# Fitting a minibinder to a strand and a helix

The surface covered by this binder had two parts: a beta strand with backbone groups available for hydrogen bonds, and a neighbouring helix that mixed hydrophobic side chains with positively charged ones. It belonged to a DUF6898 domain-containing protein from Pseudomonadota.

Target sequence: MASTPQDVIIEFITIGNAVKVTAVCTVTGREVSIVGDPKASKKELENLAVRKLAYVLQKDAEKNAPSGGKGILA

Starting minibinder, 87 residues: MRRLFRMLTPRILREIKKEARKAVVLLKKGVNPVVVNMVVDGLNIEATFYRDDNNESGIYSIYVTVGKDALPMWFDDDRDKLVVPPQ

Here is the predicted structure of the unmutated complex.
């Protein structure tokens, strides 16, 4: 399922043999990018960009209120 | 699950993290992206490290390829950690 666009804007830009996917949180103004495989589905690429944005937003929240959980680690 | 995710042993992840630390120095100086080729456990790995245009988060994107397989991940410079998102 694609994420909702209401609070996040997604942009795709081809760069050589890869695609840059940018996610912007419209509430906070945070902007992040991932570089993904152009053979991956658009939904998969969106999900990765949104996950990076969520990671950054969670990290921002932790700086202001240092309790808490780790993100997902391999 | 991506095949590359299963191929990334703890040793490979440690090597990628080591290169991420070095790449961040260059990225902060304006070199963007930084491309590193390595051979670990017989695998030819290309890791490309990116800085976002407005990167005050300390999070750096990484695009790792081995052959036809690719996997994005992130380096959290403040925490000195690789983050491999699920999928």
């Amino acid at each position: 399922m694609a994420s909702t666009p209401q609070d996040v804007i997604i942009e795709f830009i081809t760069i050589g043999n890869a695609v840059k996917v940018t996610a912007v949180c419209t509430v906070t103004g945070r902007e992040v990018s991932i570089v993904g495989d152009p053979k991956a589905s658009k939904k998969e690429l969106e999900n990765l960009a949104v996950r990076k944005l969520a990671y950054v937003l969670q990290k921002d929240a932790e700086k202001n209120a240092p309790s808490g959980g780790k993100g997902i680690l391999a | 699950m991506r095949r590359l995710f299963r191929m990334l042993t703890p040793r490979i992840l440690r090597e990628i993290k080591k290169e991420a630390r070095k790449a961040v120095v260059l990225l902060k100086k304006g070199v963007n992206p930084v491309v590193v080729n390595m051979v670990v456990d017989g695998l030819n790995i290309e890791a490309t490290f990116y800085r976002d245009d407005n990167n005050e988060s300390g999070i750096y994107s990484i695009y790792v390829t081995v052959g036809k397989d690719a996997l994005p991940m992130w380096f959290d410079d403040d925490r000195d950690k690789l983050v491999v998102p699920p999928q």

Every structure and effect here came from a prediction model, and binding was never measured. Each mutant was compared with its parent, the best design up to that point. All edits were made in the binder.

## 1. Lys81 to Arg

Lys81, in the binder's fifth strand, had no stable contact with the target. Arginine was predicted to leave binding about the same. It only grazed target Tyr55, probably too lightly to matter, and was not kept.

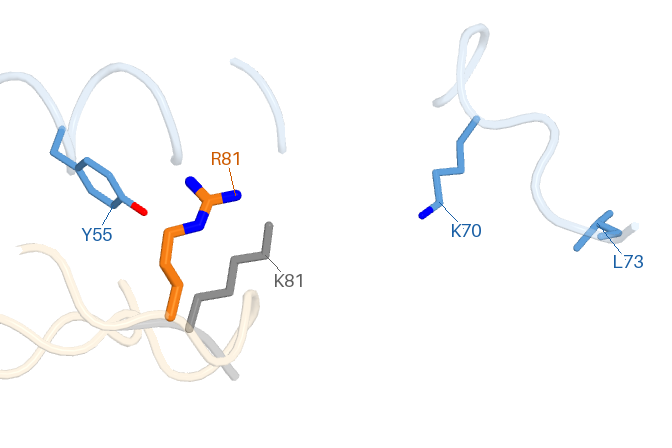
Lys81 to Arg near target Tyr55, with the old side chain gray, the new one orange and target residues blue. These views use one predicted model apiece and draw its polar contacts as dashes; only those that persist from model to model count as bonds in the text.

## 2. Asp52 to Val, Ala70 to Arg, Asp78 to Glu

The binder's loop residues Asp52 and Asp78 formed salt bridges with target Lys52 and Lys59, respectively, while its Ala70 made no lasting contact. The predicted effect was neutral, and the parent stayed.

Val52 exchanged a salt bridge for packing against target Ser33 through Val35, Glu78 paired with target Lys59 and Lys63, and Arg70 brushed target Asp37. Gains and losses may have cancelled.

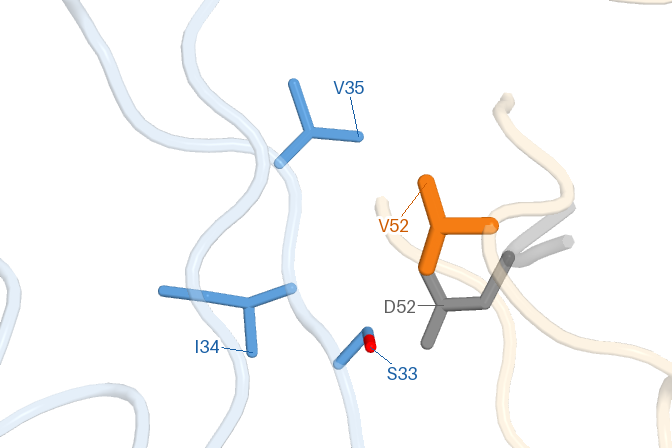
Asp52 to Val beside target Ser33, Ile34 and Val35, with the old binder overlaid on the new pose.

## 3. Ile59 to Val

Ile59, in the binder's third strand, rested against Lys52, Tyr55 and Val56 of the target helix. Valine was predicted to improve binding greatly, and this mutant became the parent.

Val59 kept those contacts and added target Lys59. Both side chains are beta-branched and suit a strand, but valine is one carbon smaller, which may have let the sheet settle closer to the helix.

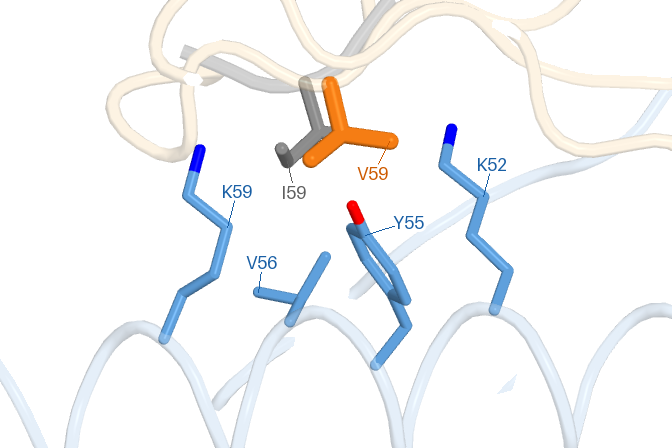
Ile59 to Val among target Lys52, Tyr55, Val56 and Lys59.

## 4. Tyr63 to Leu

Farther along that strand, Tyr63 covered target Ala18, Val35, Gly36 and Asp37. Predicted binding hardly changed, so the parent was retained. Leucine touched only target Val35 and Gly36, suggesting that the ring's extra reach was dispensable.

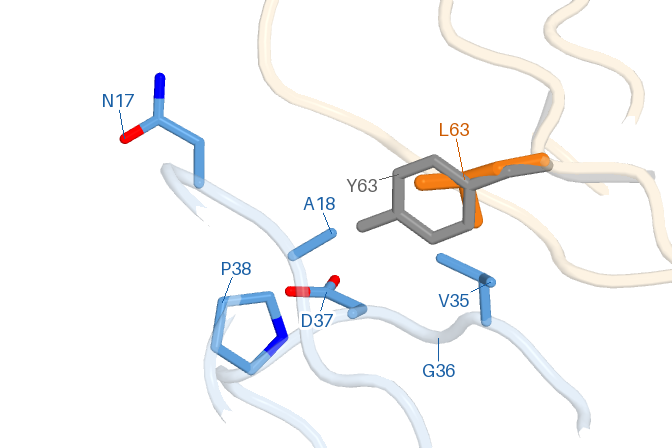
Tyr63 to Leu near target Ala18, Val35, Gly36 and Asp37.

## 5. Ser61 to Asp, Asp76 to Gln, Gln87 to Thr

Third-strand Ser61 hydrogen-bonded to the target's Lys52 and Ser33 backbone. Fourth-strand Asp76 hydrogen-bonded to target Tyr55 and formed a salt bridge with target Lys59, while terminal Gln87 skimmed target Glu44 and Leu48. The predicted effect was strongly negative, and the edits were dropped.

No reliable pose emerged, so there were no new contacts to read. Placing a charge against the target strand and removing a salt bridge were both plausible causes.

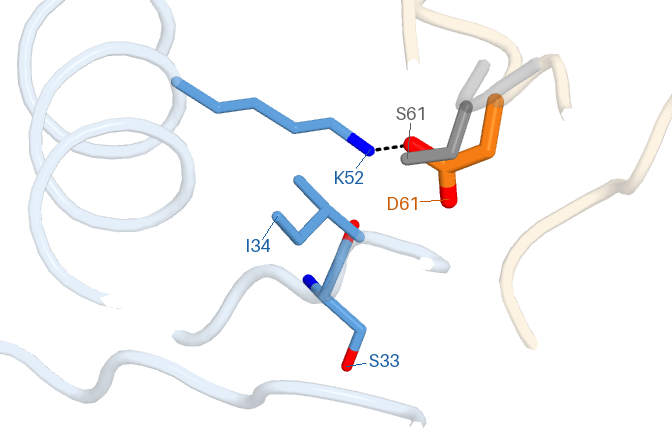
Ser61 to Asp, with target Ser33, Ile34 and Lys52.

## 6. Glu56 to Asp, Tyr63 to Leu, Pro72 to Thr

Loop residue Glu56 brushed target Arg30, Tyr63 covered the end of the target strand, and fourth-strand Pro72 leaned on target Leu48. Together, the edits were predicted to improve binding, and all were carried forward.

Thr72 retained target Leu48, added target Ile34 and hydrogen-bonded to the backbone of target Val35. Binder Ser61 gave up its earlier hydrogen bonds for that same backbone. Asp56 stayed peripheral, and Leu63 touched target Val35 and Gly36. Threonine can donate hydrogen bonds where proline cannot, making it a plausible contributor, though it was never tested alone.

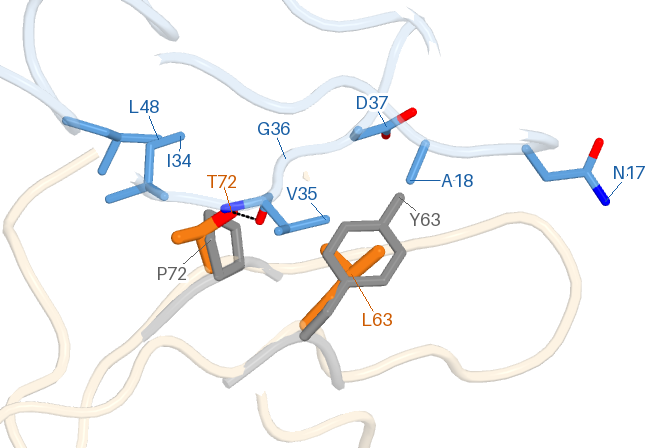
Tyr63 to Leu and Pro72 to Thr, with target Ile34, Val35, Gly36 and Leu48.

## 7. Asn54 to Trp, Leu63 to Val, Lys81 to Ser

Loop residue Asn54 had no regular partner, Leu63 lay against target Val35 and Gly36, and Lys81 grazed target Tyr55. This combination was predicted to impair binding severely and was discarded. The binder could not be placed with confidence, leaving the cause unexplained.

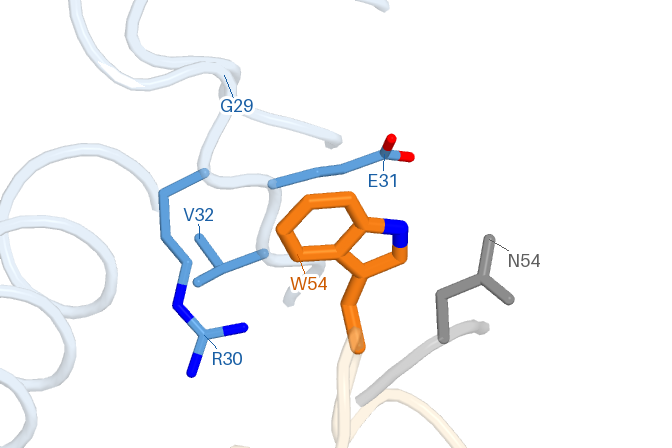
Asn54 to Trp, with target Gly29 through Val32.

## 8. Asp76 to Glu

Binder Asp76 held both Tyr55 and Lys59 on the target helix. Lengthening it had a negative predicted effect, so aspartate stayed.

Glu76 kept its hydrogen bond to target Tyr55 but lost the salt bridge, and binder Arg79 and Val83 also lost contacts with that tyrosine. With the charge unchanged, side-chain length was the likely problem.

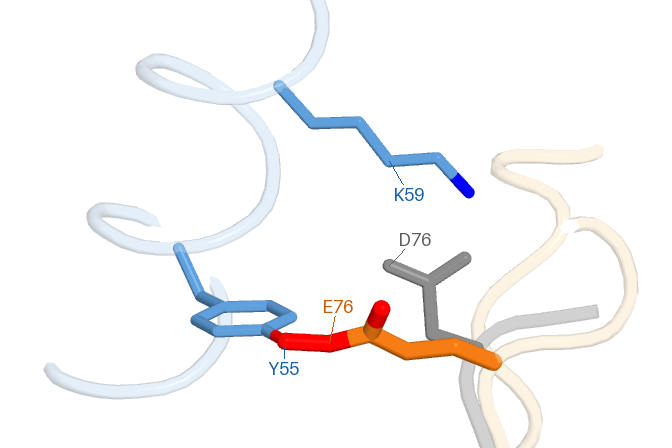
Asp76 to Glu beside target Tyr55 and Lys59.

## 9. Ser57 to Tyr, Asp78 to Leu, Val83 to Ile

Loop residue Ser57 contacted target Val56 and Lys59, Asp78 paired with that lysine, and fifth-strand Val83 sat against target Tyr55. The parent stayed, since the predicted effect was sharply negative.

Tyr57 reached target Arg30 through Val32, and Ile83 still met target Tyr55, but Leu78 made no lasting contact. Binder Arg79 now lay near target Lys59, so removing the acid may have left like charges repelling.

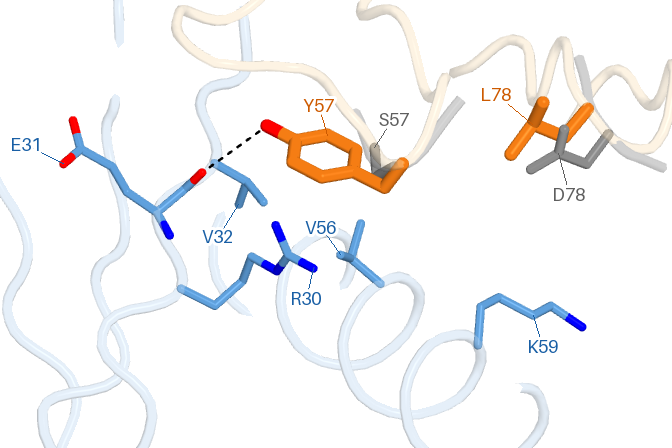
Ser57 to Tyr and Asp78 to Leu, with target Arg30, Val32, Val56 and Lys59.

## 10. Val59 to Gln, Leu63 to Thr, Asp76 to Leu

Binder Val59 and Asp76 gripped the target helix, while Leu63 rested on the target strand. These edits were predicted to impair binding heavily, and none was kept.

The binder shifted. Thr63 hydrogen-bonded to the backbone of target Val35, but neither Gln59 nor Leu76 held a steady contact. Losing both holds on the helix probably outweighed the new bond.

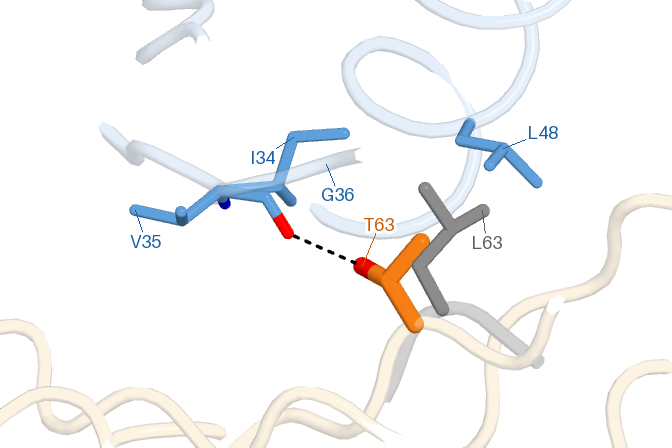
Leu63 to Thr near target Val35 and Gly36, with the old binder overlaid on the new pose.

## 11. Ser61 to Thr

In this parent, Ser61 touched target Ile34 and hydrogen-bonded to the backbone of target Val35. The predicted effect of threonine was positive, making this mutant the parent.

Thr61 nestled against target Ile34 and Val35 and hydrogen-bonded to the target's Lys52 and Ser33 backbone. Keeping a hydroxyl while adding a methyl group likely suited this partly polar, partly hydrophobic spot.

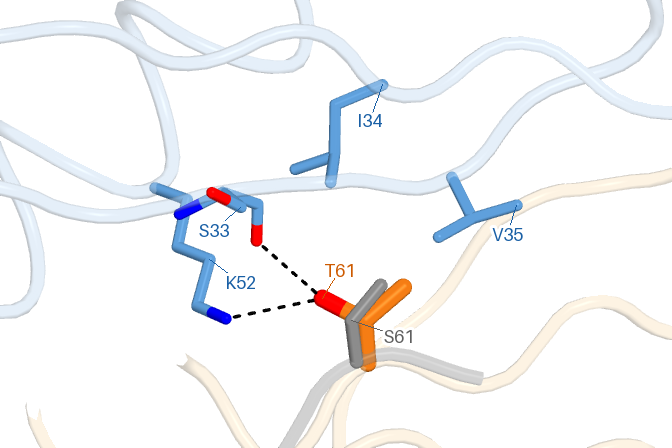
Ser61 to Thr among target Ser33, Ile34, Val35 and Lys52.

## 12. Asp76 to Leu

Asp76 still linked target Tyr55 and Lys59. On its own, leucine was predicted to impair binding and was set aside. It lay against the tyrosine but could supply neither the hydrogen bond nor the salt bridge, which probably explained the loss.

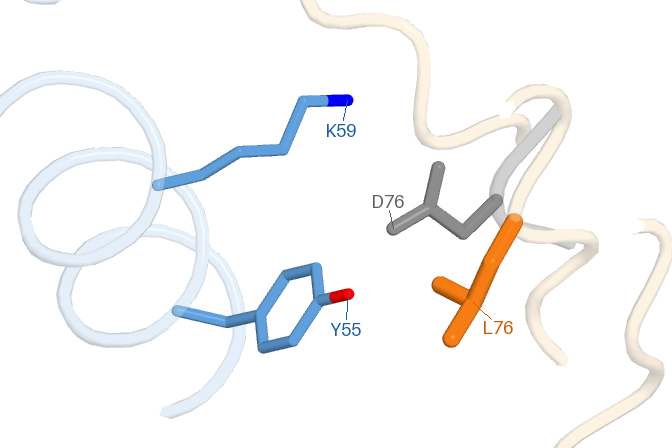
Asp76 to Leu beside target Tyr55 and Lys59.

## 13. Asp52 to Leu, Asp56 to Pro, Arg79 to Lys

Among these loop residues, Asp52 engaged target Val32, Ser33 and Lys52, Asp56 had no stable partner, and Arg79 contacted target Tyr55, Lys59 and Glu62. The predicted effect was negative, leaving the parent in place.

Leu52 met target Ser33 and Ile34, Pro56 grazed target Arg30, and Lys79 kept only the salt bridge to target Glu62. Binder Asp53 switched from target Lys20 to Lys52. Lost hydrogen bonds may have contributed, but no single edit could be blamed.

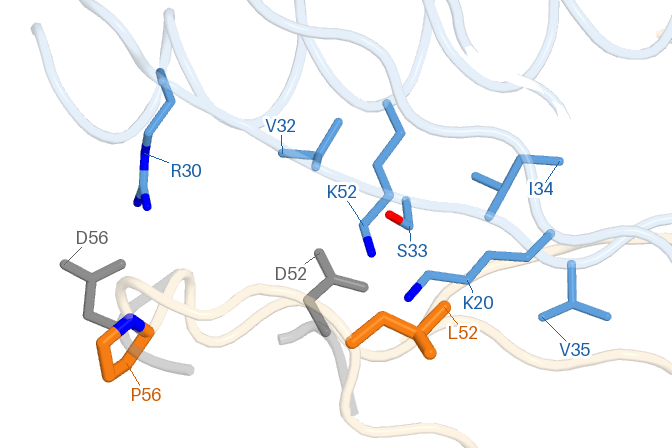
Asp52 to Leu and Asp56 to Pro, with target Arg30, Ser33, Ile34 and Lys52.

## 14. Arg2 to Lys

Arg2, near the binder's amino terminus, made no persistent target contact. The predicted effect was negligible, and the edit was not retained. Lysine made none either, consistent with a conservative swap outside the interface.

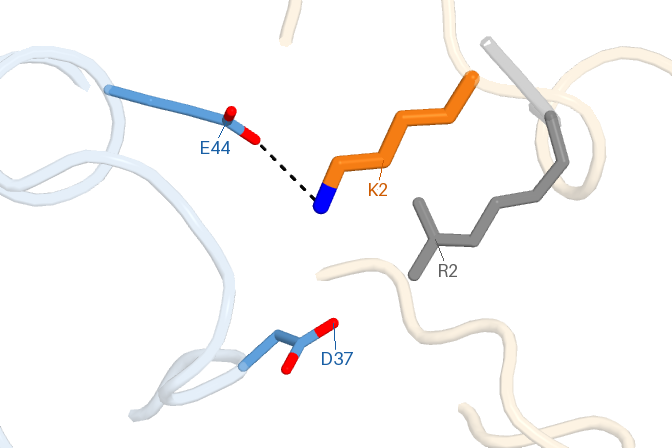
Arg2 to Lys, with target Asp37 and Glu44 and the old binder overlaid on the new pose.

## 15. Asp56 to Asn, Leu63 to Phe, Asp76 to Lys

Asp56 was unengaged, Leu63 touched target Val35 and Gly36, and Asp76 held target Tyr55 and Lys59. A large negative predicted effect ruled this mutant out.

Asn56 made only glancing contacts, and Phe63 extended to target Ala18 and Asp37. Lys76 merely rested on target Tyr55. Reversing the charge that had paired with target Lys59 was a likely contributor.

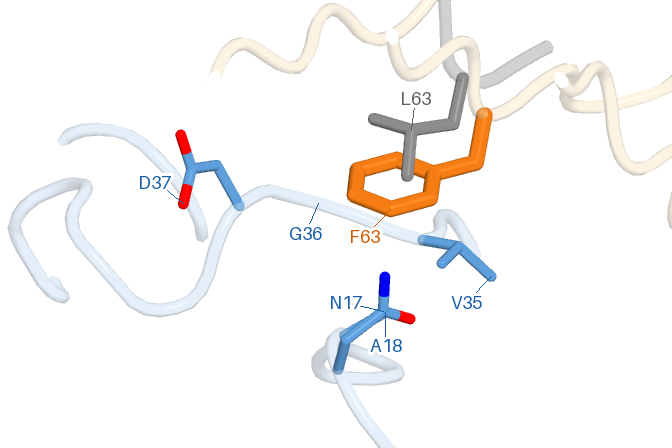
Leu63 to Phe near target Ala18, Val35, Gly36 and Asp37.

## 16. Tyr50 to Ile, Asn54 to Thr, Asp76 to Tyr

Second-strand Tyr50 leaned on target Val35, Asn54 skimmed target Glu31, and Asp76 bridged target Tyr55 and Lys59. The set was predicted to impair binding greatly and was dropped.

Ile50 spread across target Ser33 through Val35, and Thr54 stayed marginal. Tyr76 touched target Tyr55 without either polar bond, while binder Val59 lost target Val56 and Lys59. Extra strand packing apparently could not offset a looser hold on the helix.

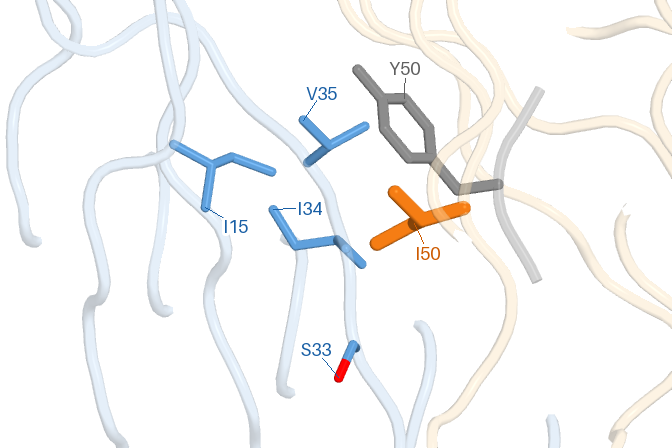
Tyr50 to Ile near target Ile15, Ser33, Ile34 and Val35.

## What this target wants from a binder

Mutant 11 was the best design overall, with a confidently modelled interface and far better predicted binding than the start. It carried Glu56 to Asp, Ile59 to Val, Ser61 to Thr, Tyr63 to Leu and Pro72 to Thr.

Final sequence: MRRLFRMLTPRILREIKKEARKAVVLLKKGVNPVVVNMVVDGLNIEATFYRDDNNDSGVYTILVTVGKDALTMWFDDDRDKLVVPPQ

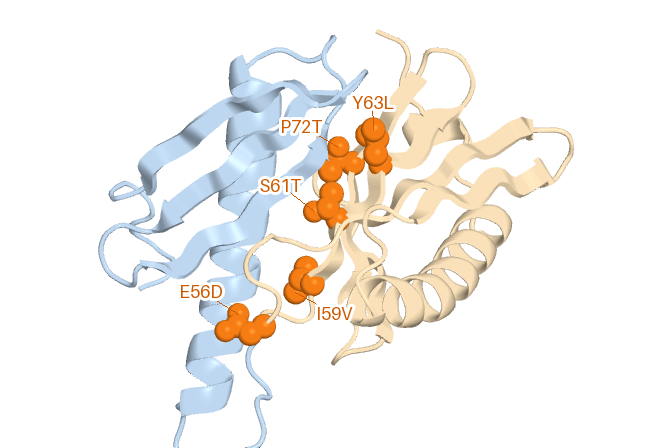
The final complex, with the target pale blue, the binder pale orange and side chains that differ from the start as orange spheres.

Along the target strand, the predictions favored small side chains that could both pack and hydrogen-bond: threonine at binder position 61 and, less certainly, at 72. Either leucine or tyrosine served at 63.

Against the target helix, they favored a compact valine at binder position 59 and a short acid, aspartate, at 76 to engage target Tyr55 and Lys59. Binder Trp74, never varied, supplied broad packing, while binder Asp52, Asp78 and Arg79 paired with target Lys52, Lys59 and Glu62, respectively.

The predictions argued against lengthening binder Asp76 or removing its charge, and against combinations that stripped acidic partners from target Lys59. Added contacts elsewhere did not rescue those designs.